# Mutating an antibody Fv against a bacterial UPF0033 protein

A proline, directly after a cysteine, sits where a loop meets a helix in the binding site of this bacterial UPF0033 domain-containing protein. No antibody described here was made or tested; all structures and binding effects were predicted.

Target: MSEFNQELDATGLNCPLPILRCKKAMNGMEVGEVIKVIATDPGAVKDFEAYCNQTGHELLSSGEEDGKFAFLIKKN

Starting Fv: VH: QVQLKESGPGLVAPSQSLSITCTVSGFDLTERAVNWVRQPPEKGLEWLGMIYSEDDTEYNSALKSRLSITKDNSKSQVFLKMNSLQTDDTARYYCAMGNSNGTLGYWGQGTLVTVSA VL: NIMMTQSPSSLAVSAGEKVTMSCKSSQSLDFGGFPRRFLAWYQQKPGQSPKLLIYWASKRDSGVPDRFTGSGSGTDFTLTINSVQTEDLAVYYCHQIMESSTFGGGTKLEIK

Computed backbone of the complex, before any changes:
Amino acid sequence: MSEFNQELDATGLNCPLPILRCKKAMNGMEVGEVIKVIATDPGAVKDFEAYCNQTGHELLSSGEEDGKFAFLIKKN
Amino acid sequence: QVQLKESGPGLVAPSQSLSITCTVSGFDLTERAVNWVRQPPEKGLEWLGMIYSEDDTEYNSALKSRLSITKDNSKSQVFLKMNSLQTDDTARYYCAMGNSNGTLGYWGQGTLVTVSA
Amino acid sequence: NIMMTQSPSSLAVSAGEKVTMSCKSSQSLDFGGFPRRFLAWYQQKPGQSPKLLIYWASKRDSGVPDRFTGSGSGTDFTLTINSVQTEDLAVYYCHQIMESSTFGGGTKLEIK
């Protein structure tokens, strides 16, 4: 089980909503905290890679979980 | 078929509060967000705010202190409350369904609210 | 706050003519390297509610005629109607969702 401080359910949403919801949630987080994002849009994989690259947040993991996409992102 | 319909007071005195109900059908409020947009007569569209499927809200920062958006999922109703109305709050008030990508794909017909002494 | 500025505020053309209208944001709508994902266009005909026309700056919504094309990225976006029809009489609004939500002031299209 990966540890995280916050979780975001972005299932049923499509680009660009998952990354916008994640950005909003992370604004309320402390540096070093981790958010888990669950999404169903296959485009979210590339979107969260790009988001982390642009923002400098760390993409700790990106994979599939129970038929959905799961991301762990550490706020830097 | 997705439909939204706004129901409001029509005429409101200055300094009073506005309450508008958006009744929806053809989609579940637990699955889609609802947005509020107003349009003063002969002017453009102004986004007021939204309520997400999981009840979180977001507001136009210029109006946030006067706005409250709530909903009742079981009644398929979304509620807009705006305090301290002034004459420049006169507008047609729309509710609109947020598509999964954040665009506003379905709109109600809007309800006219006139703020006049 | 992202301001959206549309120009011109109004124009009138003859049916069959090409129309181009501009939407400019006060800051780049490029997030995550995606410069077009946060911009949409809406059409509002007289007496009607707005209707989604274009999303992701350039993708037509279902049922929208292909005479409508959207283009641009970053801060500068354009809606073009290649051969205006009389039923295109409307006000056109751009809309950003990158930071909250903001509509442009609108461009009113009239047919001579």

Numbering is sequential along each chain. Antibody residues are marked VH or VL; all others belong to the target.

1. Per the model, VH glycine 102 to tryptophan, VL glycine 32 to leucine and VL phenylalanine 38 to valine probably lowered affinity greatly. VH Gly102 had grazed Leu17, the VL Gly32 backbone had hydrogen-bonded to Gln54, and VL Phe38 had covered Pro16 and Leu20. The variant could not be placed reliably, so crowding by the tryptophan was only one possible cause.

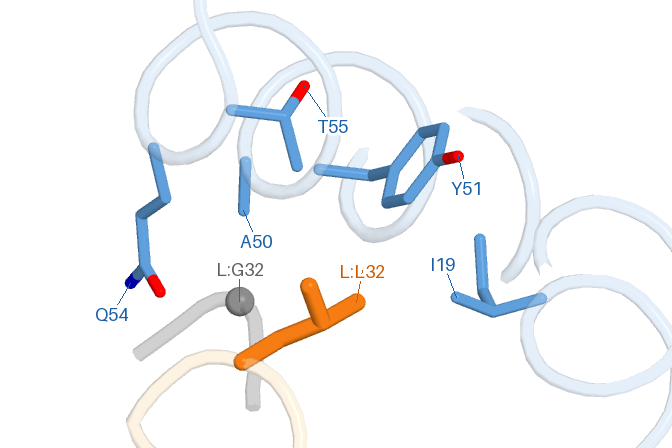
VL glycine 32 (gray) to leucine (orange), with target residues including Tyr51 and Gln54 in blue. Only one of the repeated predictions is pictured each time, with dashes for its possible hydrogen bonds; a bond that most other predictions lack is treated as absent in the text.

2. With VL phenylalanine 31 to tryptophan and VL phenylalanine 38 to tyrosine, the predicted interface was far worse than the starting one. VL Phe31 had rested against Ile19, Lys23 and Tyr51. Now the antibody sat differently, with VL Trp31 near Leu8 and Arg21 and VL Tyr38 hydrogen-bonded to Gln6. The larger, more polar rings perhaps suited the original hydrophobic patch poorly.

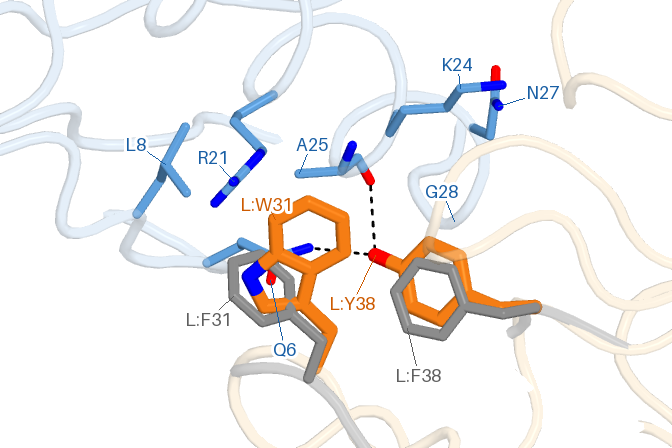
VL phenylalanine 31 to tryptophan and phenylalanine 38 to tyrosine near Gln6, Arg21 and Ala25, with the old binder overlaid on the new pose.

3. Given VL aspartate 30 to glutamate and VL phenylalanine 34 to tyrosine, the antibody was expected to bind less strongly than the start. VL position 30 still only brushed Gln54. The tyrosine kept the old ring's contact with Asp47 but lost Ala50, and VL Ile97 left Leu20, suggesting looser packing.

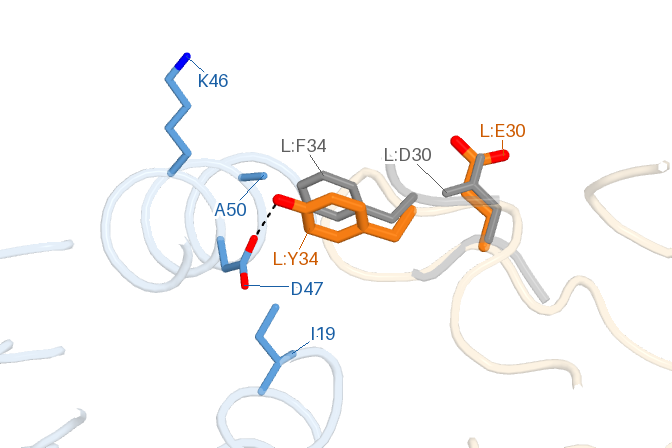
VL phenylalanine 34 to tyrosine and aspartate 30 to glutamate, with Asp47 and Ala50.

4. Following VH serine 100 to tyrosine and VL phenylalanine 31 to aspartate, modelled binding was much less tight. The serine had touched Leu13 and hydrogen-bonded to Asn14. No dependable complex emerged; plausibly, tyrosine crowded that loop, or aspartate's charge was costly to bury beside Ile19.

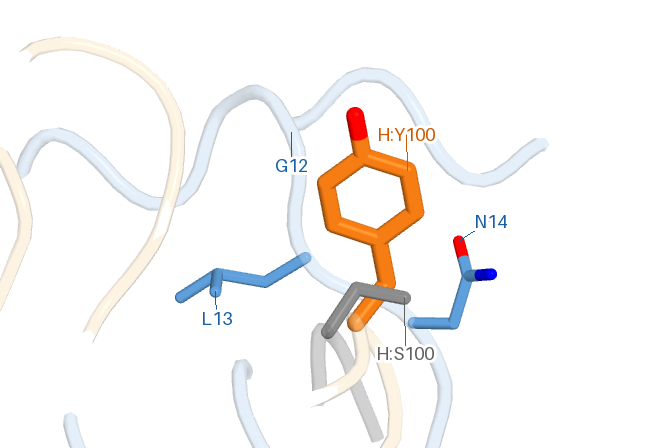
VH serine 100 to tyrosine, with Gly12, Leu13 and Asn14.

5. For VL glycine 33 to arginine with VL arginine 37 to asparagine, computed binding strength seemed far below the start's. VL Arg37 had touched Cys15 and formed a salt bridge with Asp47. Asparagine did neither, and the new arginine merely skimmed Gln54. Relocating the positive charge may have hurt, despite contacts gained elsewhere.

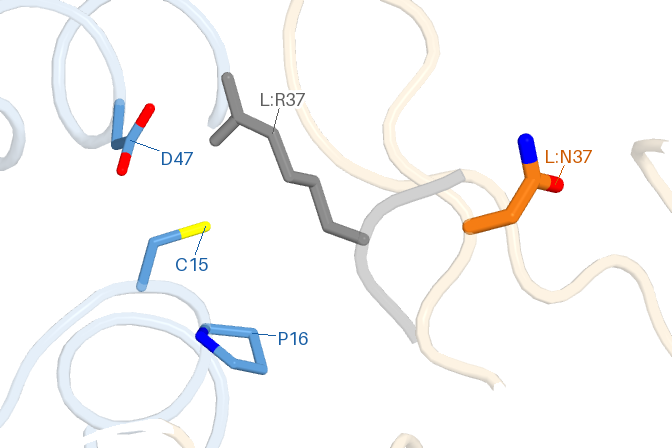
VL arginine 37 to asparagine, with Cys15, Pro16 and Asp47.

6. Once VH tyrosine 52 to tryptophan and VL methionine 98 to leucine were introduced, the predicted interaction strengthened. The broader CDR-H2 ring kept Arg21 and reached Leu17, probably burying more hydrophobic surface, while VL position 98 stayed peripheral. VH Asp56 also gained a salt bridge to Arg21. Both mutations were carried forward.

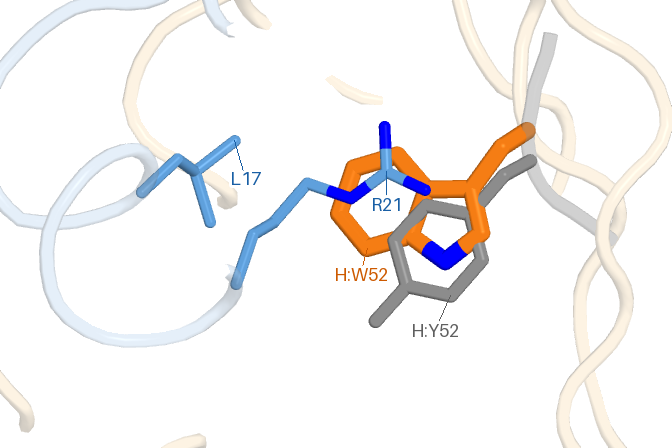
VH tyrosine 52 to tryptophan, with Leu17 and Arg21.

7. Per the model, VH serine 53 to isoleucine and VL aspartate 30 to glutamine probably lowered affinity relative to the best design so far. Neither position held the target before or after. VL Phe34 lost Ala50 and VL Arg37 lost its salt bridge, but direct contacts did not explain why.

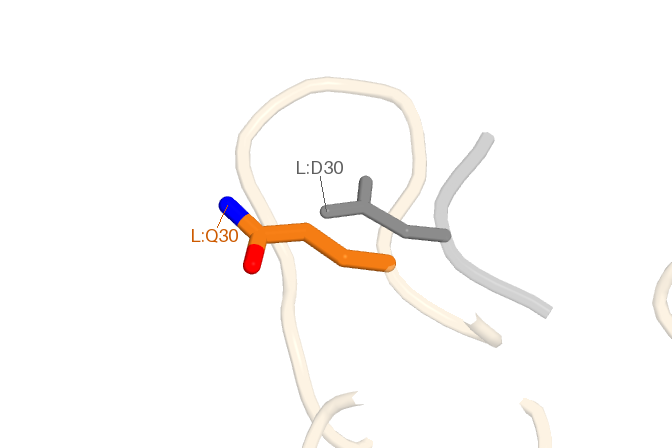
VL aspartate 30 to glutamine, with no target residue near enough to show.

8. With VH asparagine 99 to serine, VL glycine 32 to aspartate and VL arginine 37 to glycine, the predicted interface was far worse. The first two positions had made only glancing contacts, whereas the arginine had paired with Asp47. No trustworthy structure resulted, but a more negative CDR-L1 might have repelled that aspartate.

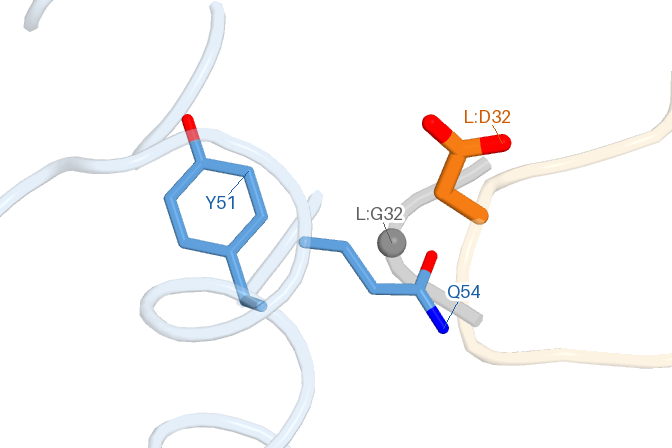
VL glycine 32 to aspartate, with Tyr51 and Gln54.

9. Given VL arginine 37 to lysine and VL phenylalanine 38 to isoleucine, the antibody was expected to bind about as strongly as the best design so far. Isoleucine preserved the hydrophobic contacts with Pro16 and Leu20. Lysine kept the charge but lost Cys15 and Asp47, suggesting that the salt bridge itself was dispensable. Neither mutation was kept.

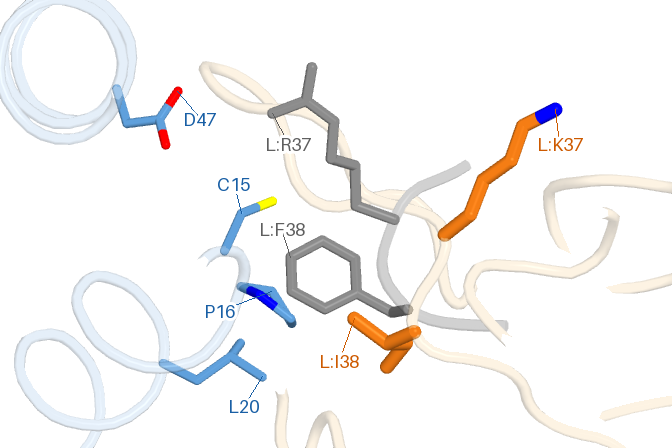
VL phenylalanine 38 to isoleucine and arginine 37 to lysine, with Pro16, Leu20 and Asp47.

10. Following VH serine 100 to valine and VH glycine 102 to valine, modelled binding was much less tight. VH Val102 gained packing against Leu17 and Leu20, but VH Val100 lost serine's hydrogen bonds to Asn14, and CDR-L1 contacts rearranged. The branched side chains may have disturbed how CDR-H3 met the target loop.

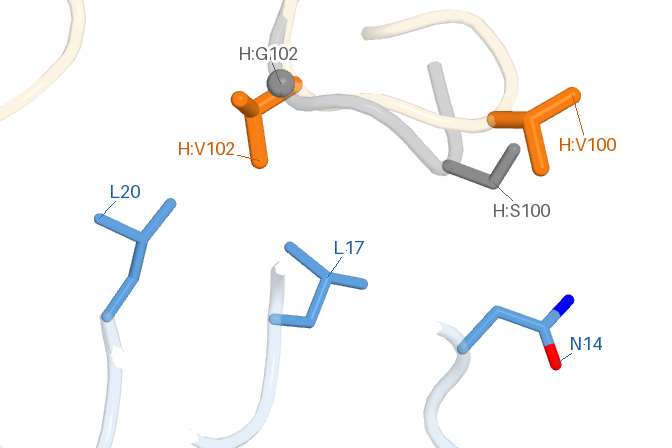
VH serine 100 and glycine 102, each to valine, near Asn14, Leu17 and Leu20, with the old binder overlaid on the new pose.

11. For VH glutamate 54 to aspartate, VH glycine 98 to serine and VL glycine 32 to methionine, computed binding strength seemed higher. Methionine lay against Ala50 and Tyr51, which glycine had scarcely reached. Aspartate kept the Arg21 salt bridge and touched Asp9, while VH position 98 remained out of contact. The antibody shifted, bringing VL Phe31 onto Pro16 and Leu20 but loosening VH Ser100's packing. Better hydrophobic coverage possibly outweighed the losses, and all three mutations were kept.

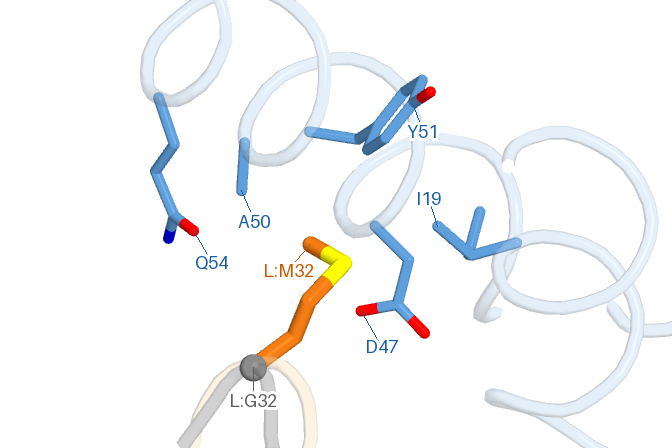
VL glycine 32 to methionine near Ala50, Tyr51 and Gln54, with the old binder overlaid on the new pose.

12. Once VH glycine 102 to glutamate, VL phenylalanine 31 to aspartate and VL tryptophan 56 to arginine were introduced, the predicted interaction weakened sharply, leaving no reliable arrangement. VL Trp56 had only brushed Asn14, but VL Phe31 had covered Pro16, Ile19, Leu20 and Lys23. Placing acids there and beside Leu17 probably carried a desolvation cost.

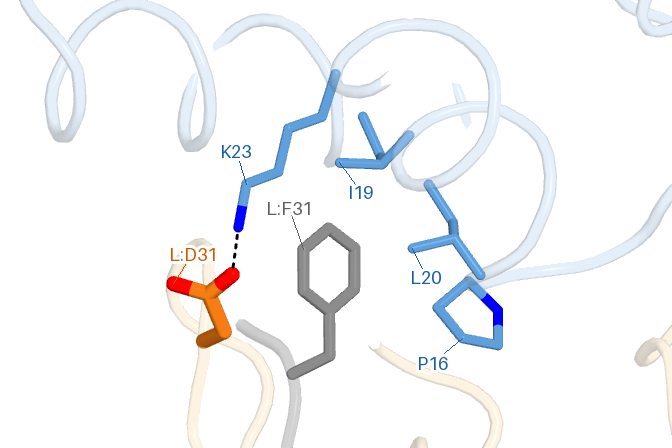
VL phenylalanine 31 to aspartate, with Pro16, Ile19, Leu20 and Lys23.

13. Per the model, VL phenylalanine 31 to tyrosine and VL phenylalanine 38 to glycine probably lowered affinity. Tyrosine kept Ile19, Leu20 and Lys23 but lost Pro16, while glycine gave up Pro16 and Leu20. New polar contacts from CDR-H2 to Lys24 apparently could not compensate for uncovering the proline.

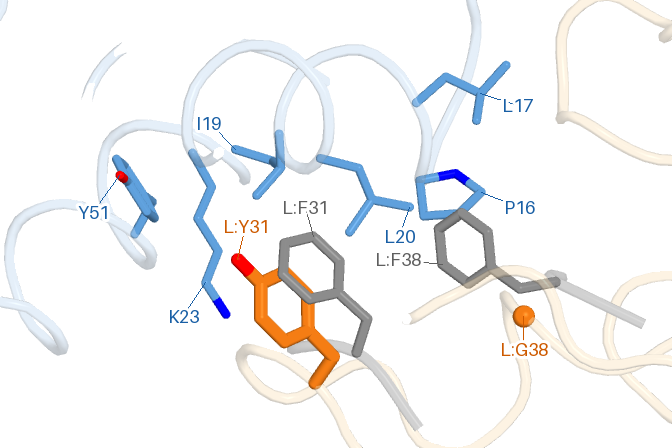
VL phenylalanine 31 to tyrosine and phenylalanine 38 to glycine, with Pro16, Ile19 and Leu20.

14. With VH serine 53 to isoleucine and VH threonine 103 to aspartate, the predicted interface was better than that of the best design so far. Isoleucine settled against Asp9, which serine had grazed; VH position 103 stayed clear of the target. Hydrogen bonds appeared from VH Asp54 to the Asp9 backbone and from VH Asn101 to Asn14. The same isoleucine had made no lasting contact in variant 7, so the intervening shift or its different partner mutation may have mattered. Both mutations were kept.

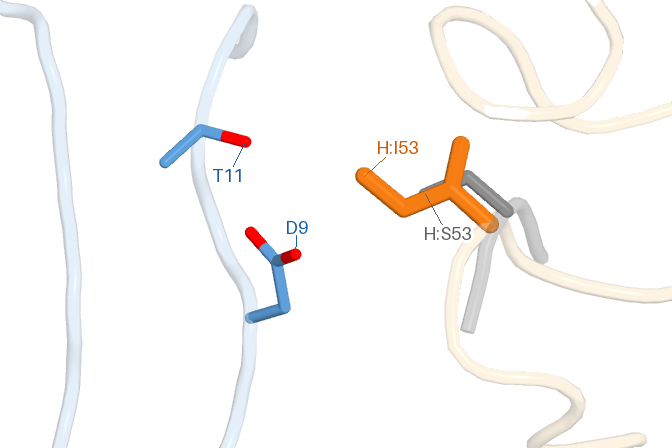
VH serine 53 to isoleucine, with Asp9 and Thr11.

15. Given VH tryptophan 52 to histidine and VL phenylalanine 38 to leucine, the antibody was expected to bind about as strongly as before. Histidine retained Arg21 but lost Leu13 and Leu17; leucine retained Pro16 and Leu17 but lost Leu20. The contacts did not explain this tolerance, and neither mutation was kept.

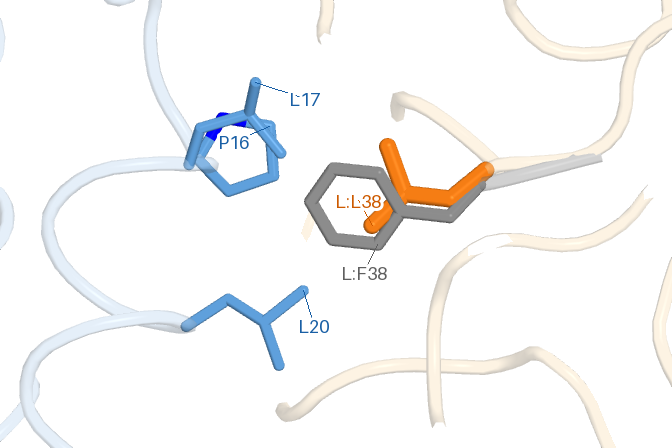
VL phenylalanine 38 to leucine, with Pro16, Leu17 and Leu20.

The best design overall was variant 14, which included the mutations of variants 6 and 11 and was predicted to bind far better than the start.

Final Fv: VH: QVQLKESGPGLVAPSQSLSITCTVSGFDLTERAVNWVRQPPEKGLEWLGMIWIDDDTEYNSALKSRLSITKDNSKSQVFLKMNSLQTDDTARYYCAMSNSNGDLGYWGQGTLVTVSA VL: NIMMTQSPSSLAVSAGEKVTMSCKSSQSLDFMGFPRRFLAWYQQKPGQSPKLLIYWASKRDSGVPDRFTGSGSGTDFTLTINSVQTEDLAVYYCHQILESSTFGGGTKLEIK

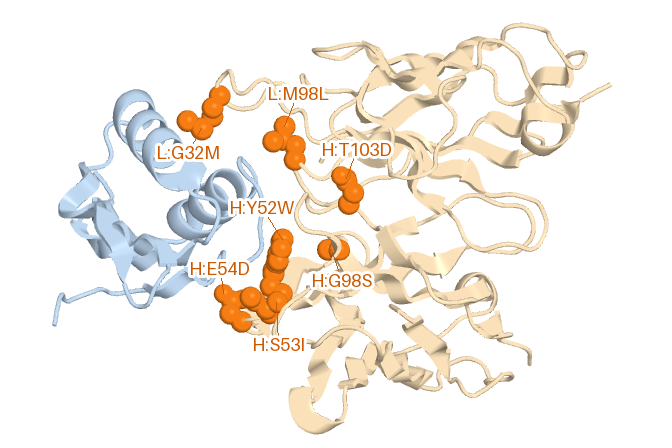
The final complex, with the target pale blue, the antibody pale orange and the mutated side chains as orange spheres.

The predictions favored hydrophobic cover over Pro16, Leu17, Ile19 and Leu20. Phenylalanines at VL 31, 34 and 38 supplied much of it, although variants with isoleucine or leucine at VL 38 held level. Improved designs also carried methionine at VL 32 against Tyr51, isoleucine at VH 53 against Asp9, and tryptophan at VH 52, where histidine seemed tolerable.

Around that patch, the predictions favored acids at VH 54, 56 and 58 facing Arg21 and Lys24, and small polar residues at VH 100 and 101 hydrogen-bonding to the Gly12–Asn14 loop. They disfavored aspartate at VL 31 or 32, uncharged residues at VL 37, glycine at VL 38, and larger side chains at VH 100 or 102. Because every variant combined mutations, each single-position preference remains an inference.